The target is a bacterial nucleotidyltransferase domain-containing protein.

Target sequence: MTSEIKSIIEHICISEGMECSKVILFGSRARGDFDPLSDYDILIVVDGDITRHCKRTLSRKVREALAKKLIGADIIVKSTEEIKYYADKVGNVVRYALHEGIAI

Starting minibinder sequence: QSFFFFKLDDDGNLKPYQLSSEQQSFYNKLKDFLKENPGLSKEQRNRAARKFKKYYEIVVDSQQ

Predicted complex (target, then binder):
Amino acid sequence: MTSEIKSIIEHICISEGMECSKVILFGSRARGDFDPLSDYDILIVVDGDITRHCKRTLSRKVREALAKKLIGADIIVKSTEEIKYYADKVGNVVRYALHEGIAI
Amino acid sequence: QSFFFFKLDDDGNLKPYQLSSEQQSFYNKLKDFLKENPGLSKEQRNRAARKFKKYYEIVVDSQQ
Repeated sequence: MTSEIKSIIEHICISEGMECSKVILFGSRARGDFDPLSDYDILIVVDGDITRHCKRTLSRKVREALAKKLIGADIIVKSTEEIKYYADKVGNVVRYALHEGIAI
Repeated sequence: QSFFFFKLDDDGNLKPYQLSSEQQSFYNKLKDFLKENPGLSKEQRNRAARKFKKYYEIVVDSQQ
């Protein structure tokens, strides 16, 4: 399942002209305390400057592709620079994802 | 039972809703999911139905 999710995300990043540097699974699917209906919480890390519009487009296309495969997903897109900024912000989802997440 | 797609016939009577082939495909996938997960509670089965309807809506919206 996670290799399929990663493959879909990487394909879409390429088609949108973005460099995907990392895909991080976090939340219940990463902790192992999920049920069959649990969504996949996913952080996509992209190299370079990325506009709000590009983040929204990537998130939308990824959610659409996963929905076609009956995979419920919550997508967060951050640049490498945003990861550096938020990595130590207590209460921020990025810090949470980096602490409990797994690279897939 | 959903009534959001009921249509009137030429005589003005309500017709039962018929699923498109894509709607039927998602209904069959939900049926298979429930068969593969027989231990789900009634609440979990209802949640599954809502999620599969949402998946269908996302897919339909992406085709515009």

Everything said here about structures and binding comes from computational prediction rather than measurement.

## Mutant 1

Q: The starting binder has no reliable pose, so its contacts are unknown. What does Gln44→Ile + Tyr55→Asn, in its second helix, do?

A: The mutant is predicted to bind worse, and the start remains the working design. Neither docks convincingly, so contacts cannot explain the difference.

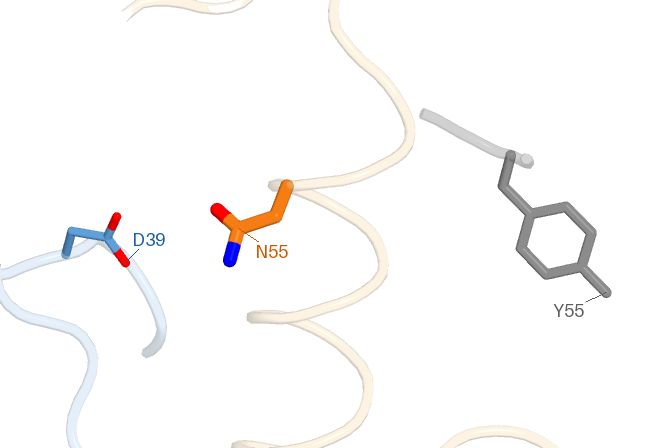
Tyr55→Asn near target Asp39, with the old binder overlaid on the new pose, the old side chain gray, the new orange and target residues blue. The close-ups each come from a single predicted structure, whose polar contacts are dashed; the text follows the consensus of the predictions, so the two can differ.

## Mutant 2

Q: Arg47→Met + Val59→Glu + Ser62→Lys rearranges charge along helix 2, again with no known contacts. What follows?

A: Binding is predicted to weaken, and the mutations are dropped. There is still no trustworthy pose to supply a reason.

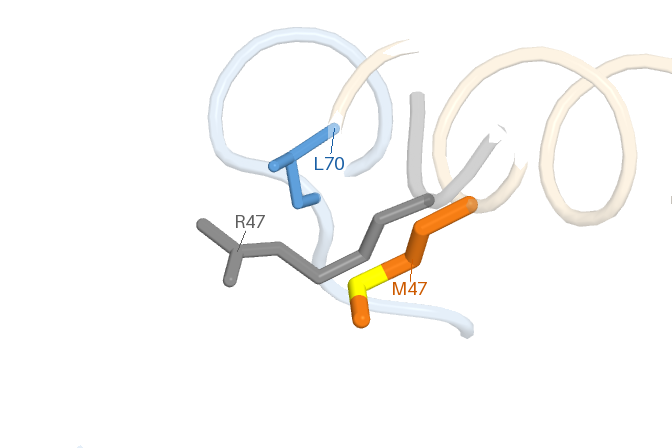
Arg47→Met near target Leu70, with the old binder overlaid on the new pose.

## Mutant 3

Q: What about Phe26→Tyr + Phe33→Arg + Ala48→Arg, which makes both helices more polar at positions with unknown partners?

A: The set is predicted to diminish binding and is discarded. Placement on the target stays uncertain, and so does the cause.

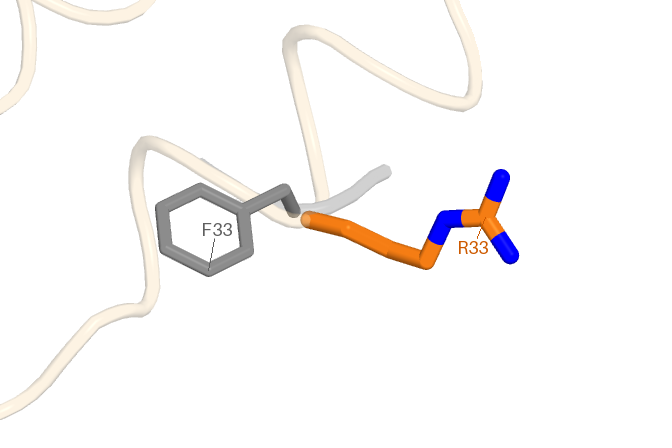
Phe33→Arg, with the old binder overlaid on the new pose.

## Mutant 4

Q: Leu40→Phe + Tyr55→Leu alters the loop between the helices and helix 2, where neither old residue has an established contact. How does it fare?

A: It is predicted to bind better and becomes the working design. A credible pose emerges, with binder Phe40 against target Pro36 and Leu37, and binder Leu55 against target Ala67 and Leu70. Covering these two nonpolar patches probably anchors the binder, though the mutations' shares cannot be separated.

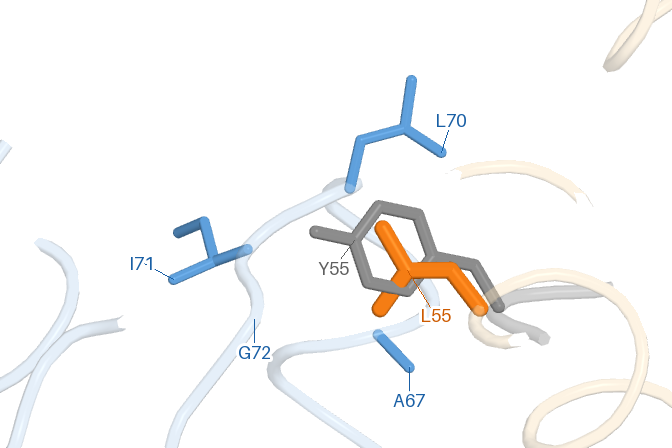
Tyr55→Leu beside target Ala67, Leu70, Ile71 and Gly72.

## Mutant 5

Q: In helix 2, Ala48 rests on target Leu37, and Val59 on target Ala67 and Lys68. What happens with Ala48→Tyr + Val59→Tyr?

A: The pair is predicted to destabilize the complex greatly and is rejected. The defined pose disappears, perhaps because one or both rings crowd spaces that suit small side chains.

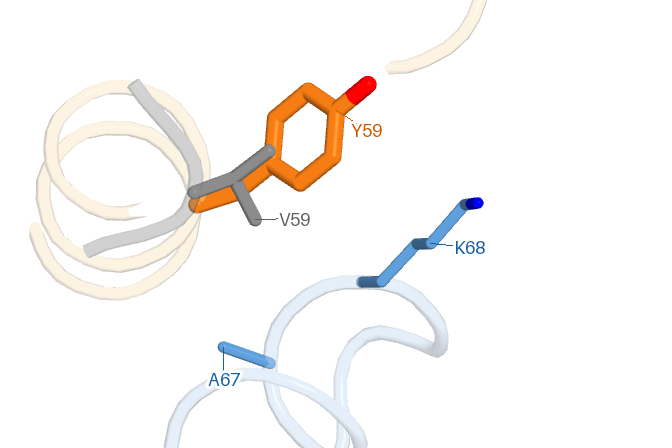
Val59→Tyr beside target Ala67 and Lys68.

## Mutant 6

Q: Phe33, in helix 1, lies against target Pro36 and Leu37. Binder Arg47 and Ala48 also touch that leucine, and Arg47 forms a salt bridge with target Asp35. What does Phe33→Trp + Arg47→Lys + Ala48→Gly do?

A: It is predicted to bind more weakly, so the working design stands. Docking becomes uncertain. Tryptophan may be too bulky, lysine may pair less well, or flexible glycine may loosen the helix.

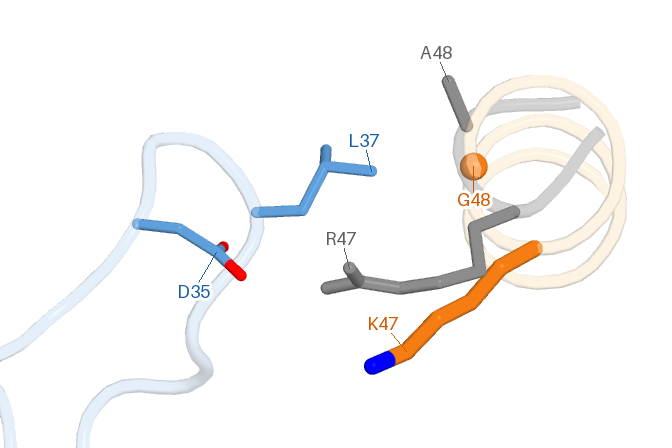
Arg47→Lys + Ala48→Gly beside target Asp35 and Leu37.

## Mutant 7

Q: In helix 1, Lys29 touches target Leu70, while binder Asp32 and, in helix 2, Lys54 lack lasting contacts. What comes of Lys29→Arg + Asp32→Ala + Lys54→Arg?

A: The modelled interface improves, and all three are kept. Arg29 retains the packing and hydrogen-bonds to the backbone of target Lys68, Arg54 forms a salt bridge with target Asp39, and Ala32 stays unengaged. Arginine's long reach and broad charged tip may help at either site.

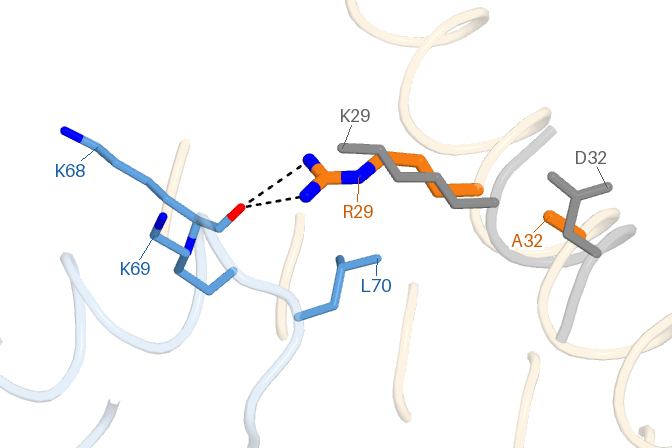
Lys29→Arg + Asp32→Ala near target Lys68, Lys69 and Leu70.

## Mutant 8

Q: Binder Lys15 and Tyr17 lie in the loop before helix 1, without consistent target contacts. Does Lys15→Leu + Tyr17→Gln matter?

A: The pair is predicted to boost binding and joins the working design. Neither new residue engages the target, so contacts leave the gain unexplained.

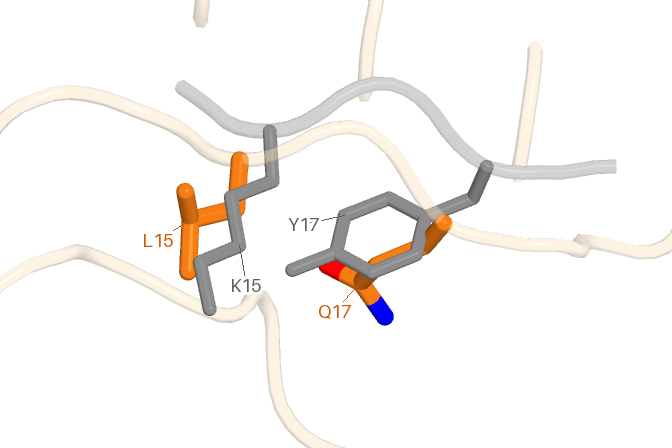
Lys15→Leu + Tyr17→Gln in the binder.

## Mutant 9

Q: Binder Phe5, in a loop, and Tyr56, in helix 2, have no regular target partner, while Ser62 touches target Glu64. What is the effect of Phe5→Glu + Tyr56→Leu + Ser62→Ala?

A: The mutant is predicted to bind more tightly and is carried forward. Ala62 still touches target Glu64, and the others gain no contacts. Alanine and leucine favor helices, so a steadier helix 2 is one possible reason.

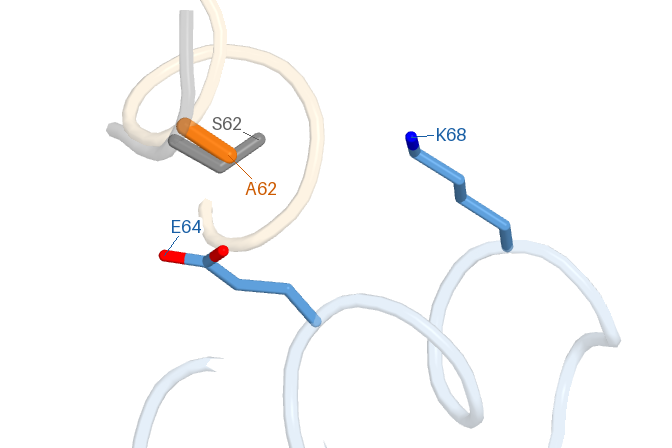
Ser62→Ala beside target Glu64 and Lys68.

## Mutant 10

Q: Binder Arg29 hydrogen-bonds to the backbone of target Lys68 and touches Leu70, while binder Leu55 covers target Ala67 and Leu70. How does Arg29→Leu + Leu55→Tyr compare?

A: The modelled interface deteriorates, and neither mutation is kept. Leu29 keeps the packing but loses the hydrogen bond. Tyr55 keeps leucine's partners and reaches target Ile71 and Gly72, hydrogen-bonding to the latter's backbone. Extra contacts need not mean a better fit, though either mutation could be responsible.

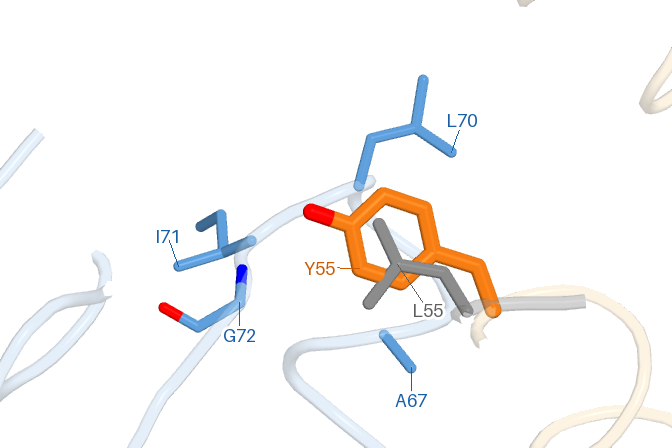
Leu55→Tyr beside target Ala67, Leu70, Ile71 and Gly72.

## Mutant 11

Q: Asp11→Gln + Arg29→Asn replaces an unengaged loop residue and the arginine that contacts target Lys68 and Leu70. Which way does it go?

A: It is predicted to stabilize the complex and becomes the working design. Asn29 touches target Leu70 without the hydrogen bond, and Gln11 finds no partner. The contacts do not explain the gain, but the bond appears dispensable, which casts suspicion on Tyr55 in mutant 10.

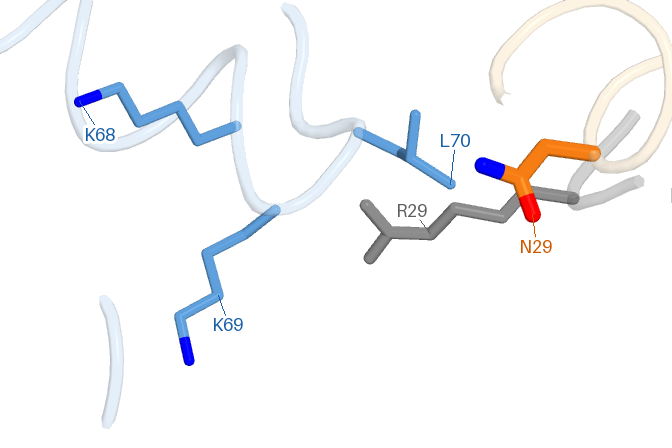
Arg29→Asn near target Lys68, Lys69 and Leu70.

## Mutant 12

Q: Neither Asp10, in a binder loop, nor Glu36, in helix 1, holds a target contact. What does Asp10→Glu + Glu36→Gln bring?

A: Predicted binding is about the same, and the working design stays. The new residues also lack steady contacts, consistent with mild changes outside the interface.

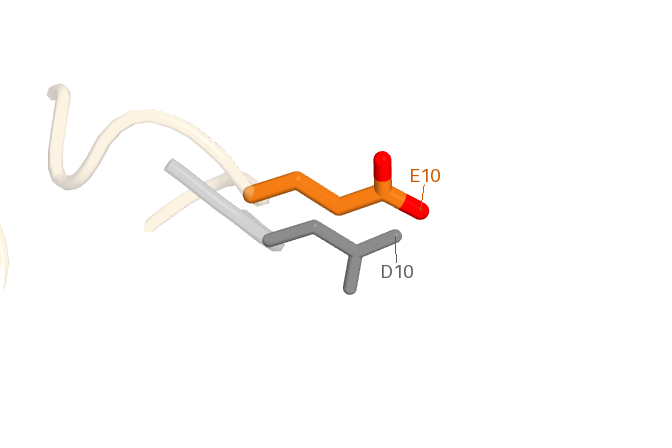
Asp10→Glu in the binder.

## Mutant 13

Q: Binder loop residue Asn37 only grazes target Pro36, while Ala48 sits against target Leu37. What results from Asn37→Glu + Ala48→Gln?

A: The mutant is predicted to bind much worse and is set aside. It has no dependable pose. Glutamine may not fit where alanine does, echoing mutant 5, or the new glutamate may be repelled by target Asp35 and Asp39.

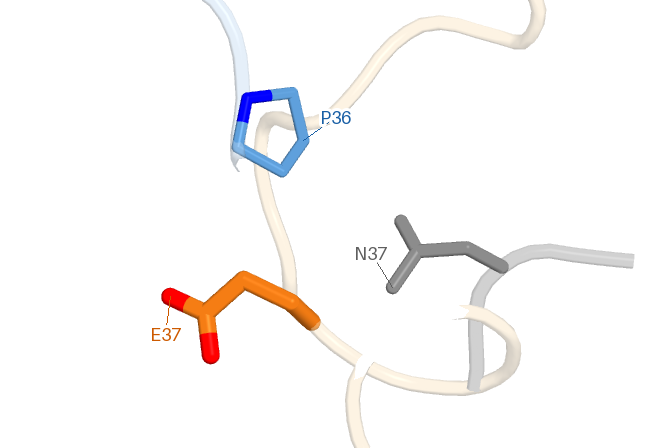
Asn37→Glu near target Pro36, with the mutant overlaid on the earlier design's pose.

## Mutant 14

Q: Gln18→Glu + Ser21→Pro + Asn46→Lys alters a loop, helix 1 and helix 2, at positions without persistent target contacts. What happens?

A: The modelled interface is essentially unchanged, and the set is not adopted. No new contacts form. Proline often disrupts helices, but may be tolerated so near the start of one.

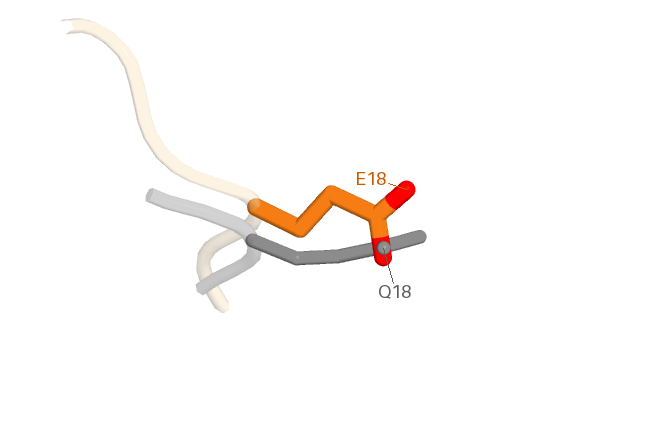
Gln18→Glu in the binder.

## Mutant 15

Q: Binder Asn29 touches target Leu70, Ala32 has no partner, and Leu55 meets target Ala67 and Leu70. How does Asn29→Arg + Ala32→Asp + Leu55→Tyr do?

A: It is predicted to diminish binding and is dropped. Arg29 regains its bond to the backbone of target Lys68, Asp32 stays unengaged, and Tyr55 again adds target Ile71 and Gly72, with a backbone hydrogen bond. Tyrosine may fit poorly despite these contacts, although the other mutations also undo parts of earlier gains.

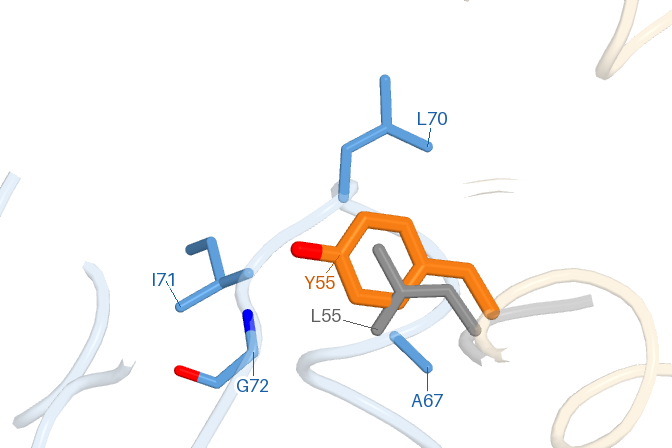
Leu55→Tyr beside target Ala67, Leu70, Ile71 and Gly72.

## Mutant 16

Q: Binder Phe40 covers target Pro36 and Leu37, and binder Ala62 meets target Glu64. Lys51, in helix 2, lies against target Leu37, hydrogen-bonds to its backbone and forms a salt bridge with target Asp39. What does Phe40→Val + Lys51→Met + Ala62→Tyr do?

A: The modelled interface deteriorates sharply, so the working design is retained. Val40 and Tyr62 lose steady contact, and Met51 keeps only the packing on target Leu37. Methionine resembles lysine in shape but lacks the charged amine behind both polar interactions. Any of these losses could contribute.

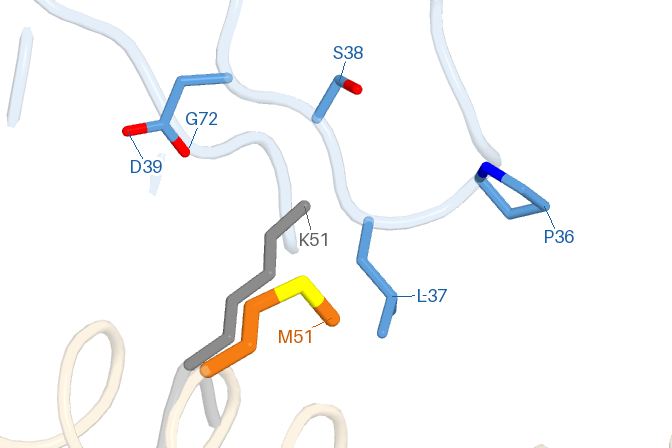
Lys51→Met beside target Pro36, Leu37, Ser38, Asp39 and Gly72.

## Mutant 17

Q: In helix 2, Leu55 contacts target Ala67 and Leu70, and Ile58 contacts target Arg63, Glu64 and Ala67. What follows from Leu55→Tyr + Ile58→Val?

A: This mutant is predicted to bind far more weakly and is rejected. Tyr55 adds target Ile71 and Gly72 and hydrogen-bonds to the target backbone at Leu70 and Gly72. However, the shorter Val58 loses target Arg63, and binder Ala48 loses target Leu37. That distant loss suggests helix 2 shifts, perhaps pushed by the larger ring.

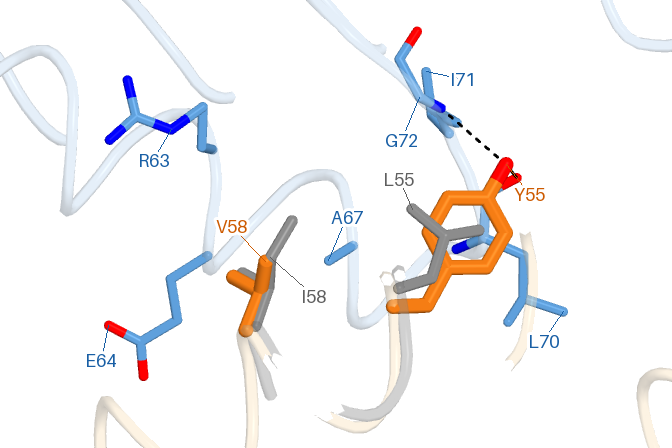
Leu55→Tyr + Ile58→Val beside target Arg63, Glu64, Ala67, Leu70, Ile71 and Gly72.

## Mutant 18

Q: Binder Phe33 touches target Pro36 and Leu37, Lys51 engages target Leu37 and Asp39, and Ala62 meets target Glu64. What about Phe33→Arg + Lys51→Glu + Ala62→Lys?

A: The set is predicted to destabilize the complex severely and is discarded. No reliable pose remains. Glu51 would plausibly repel target Asp39, while Arg33 would put a charge on a nonpolar patch.

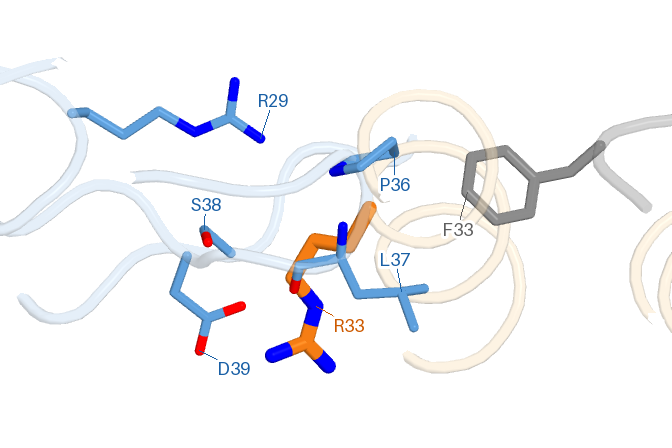
Phe33→Arg near the target's Arg29, Pro36, Leu37, Ser38 and Asp39, with the mutant overlaid on the earlier design's pose.

## Mutant 19

Q: Binder Arg54 pairs with target Asp39, and Leu55 rests on target Ala67 and Leu70. What is the effect of Arg54→Glu + Leu55→Gly?

A: Binding is predicted to be far worse, and the working design stands. The binder can no longer be placed with confidence. Charge reversal probably turns attraction into repulsion, while glycine removes a packing side chain and may weaken the helix.

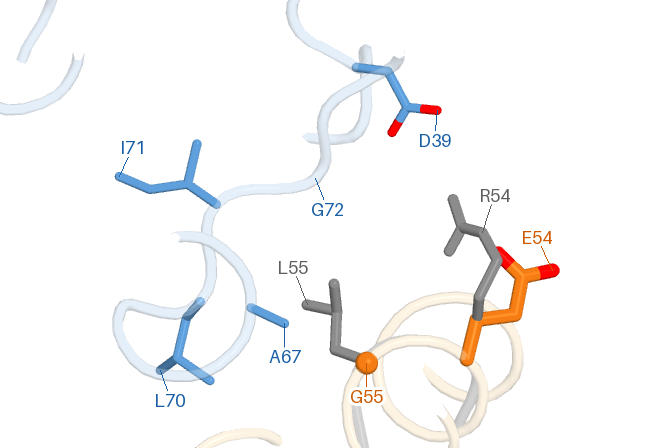
Arg54→Glu + Leu55→Gly near target Asp39, Ala67, Leu70, Ile71 and Gly72.

## What the target wants

The best design overall is mutant 11, which has a confidently modelled interface and is predicted to bind far better than the start. It carries Phe5→Glu + Asp11→Gln + Lys15→Leu + Tyr17→Gln + Lys29→Asn + Asp32→Ala + Leu40→Phe + Lys54→Arg + Tyr55→Leu + Tyr56→Leu + Ser62→Ala.

Final sequence: QSFFEFKLDDQGNLLPQQLSSEQQSFYNNLKAFLKENPGFSKEQRNRAARKFKRLLEIVVDAQQ

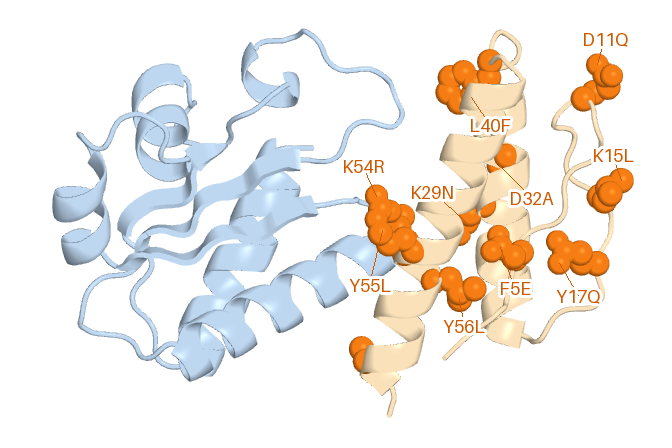
The final complex, with the target pale blue, the binder pale orange and side chains that differ from the start as orange spheres.

The predictions favor nonpolar cover for two target patches. Target Pro36 and Leu37 take the rings of binder Phe33 and Phe40, with the small Ala48 fitting against that leucine. Target Ala67 and Leu70 take the aliphatic binder Leu55, with binder Phe26, Asn29 and Phe52 also meeting Leu70. Further along, the binder's nonpolar Ile58, Val59 and Ala62 lie against the target helix from Arg63 to Lys68.

They also favor positive charge facing the target's acidic loop: binder Arg47 for target Asp35, and binder Lys51 and Arg54 for target Asp39.

Because mutations always come in groups here, individual preferences are inferences. With that caution, the predictions argue against acidic residues at binder positions 51 and 54, replacing Phe33 or Ala48, shrinking Phe40 or Ile58, and bulky residues at 59 or 62. At position 55 they favor leucine over glycine and over tyrosine, even though tyrosine touches more of the target.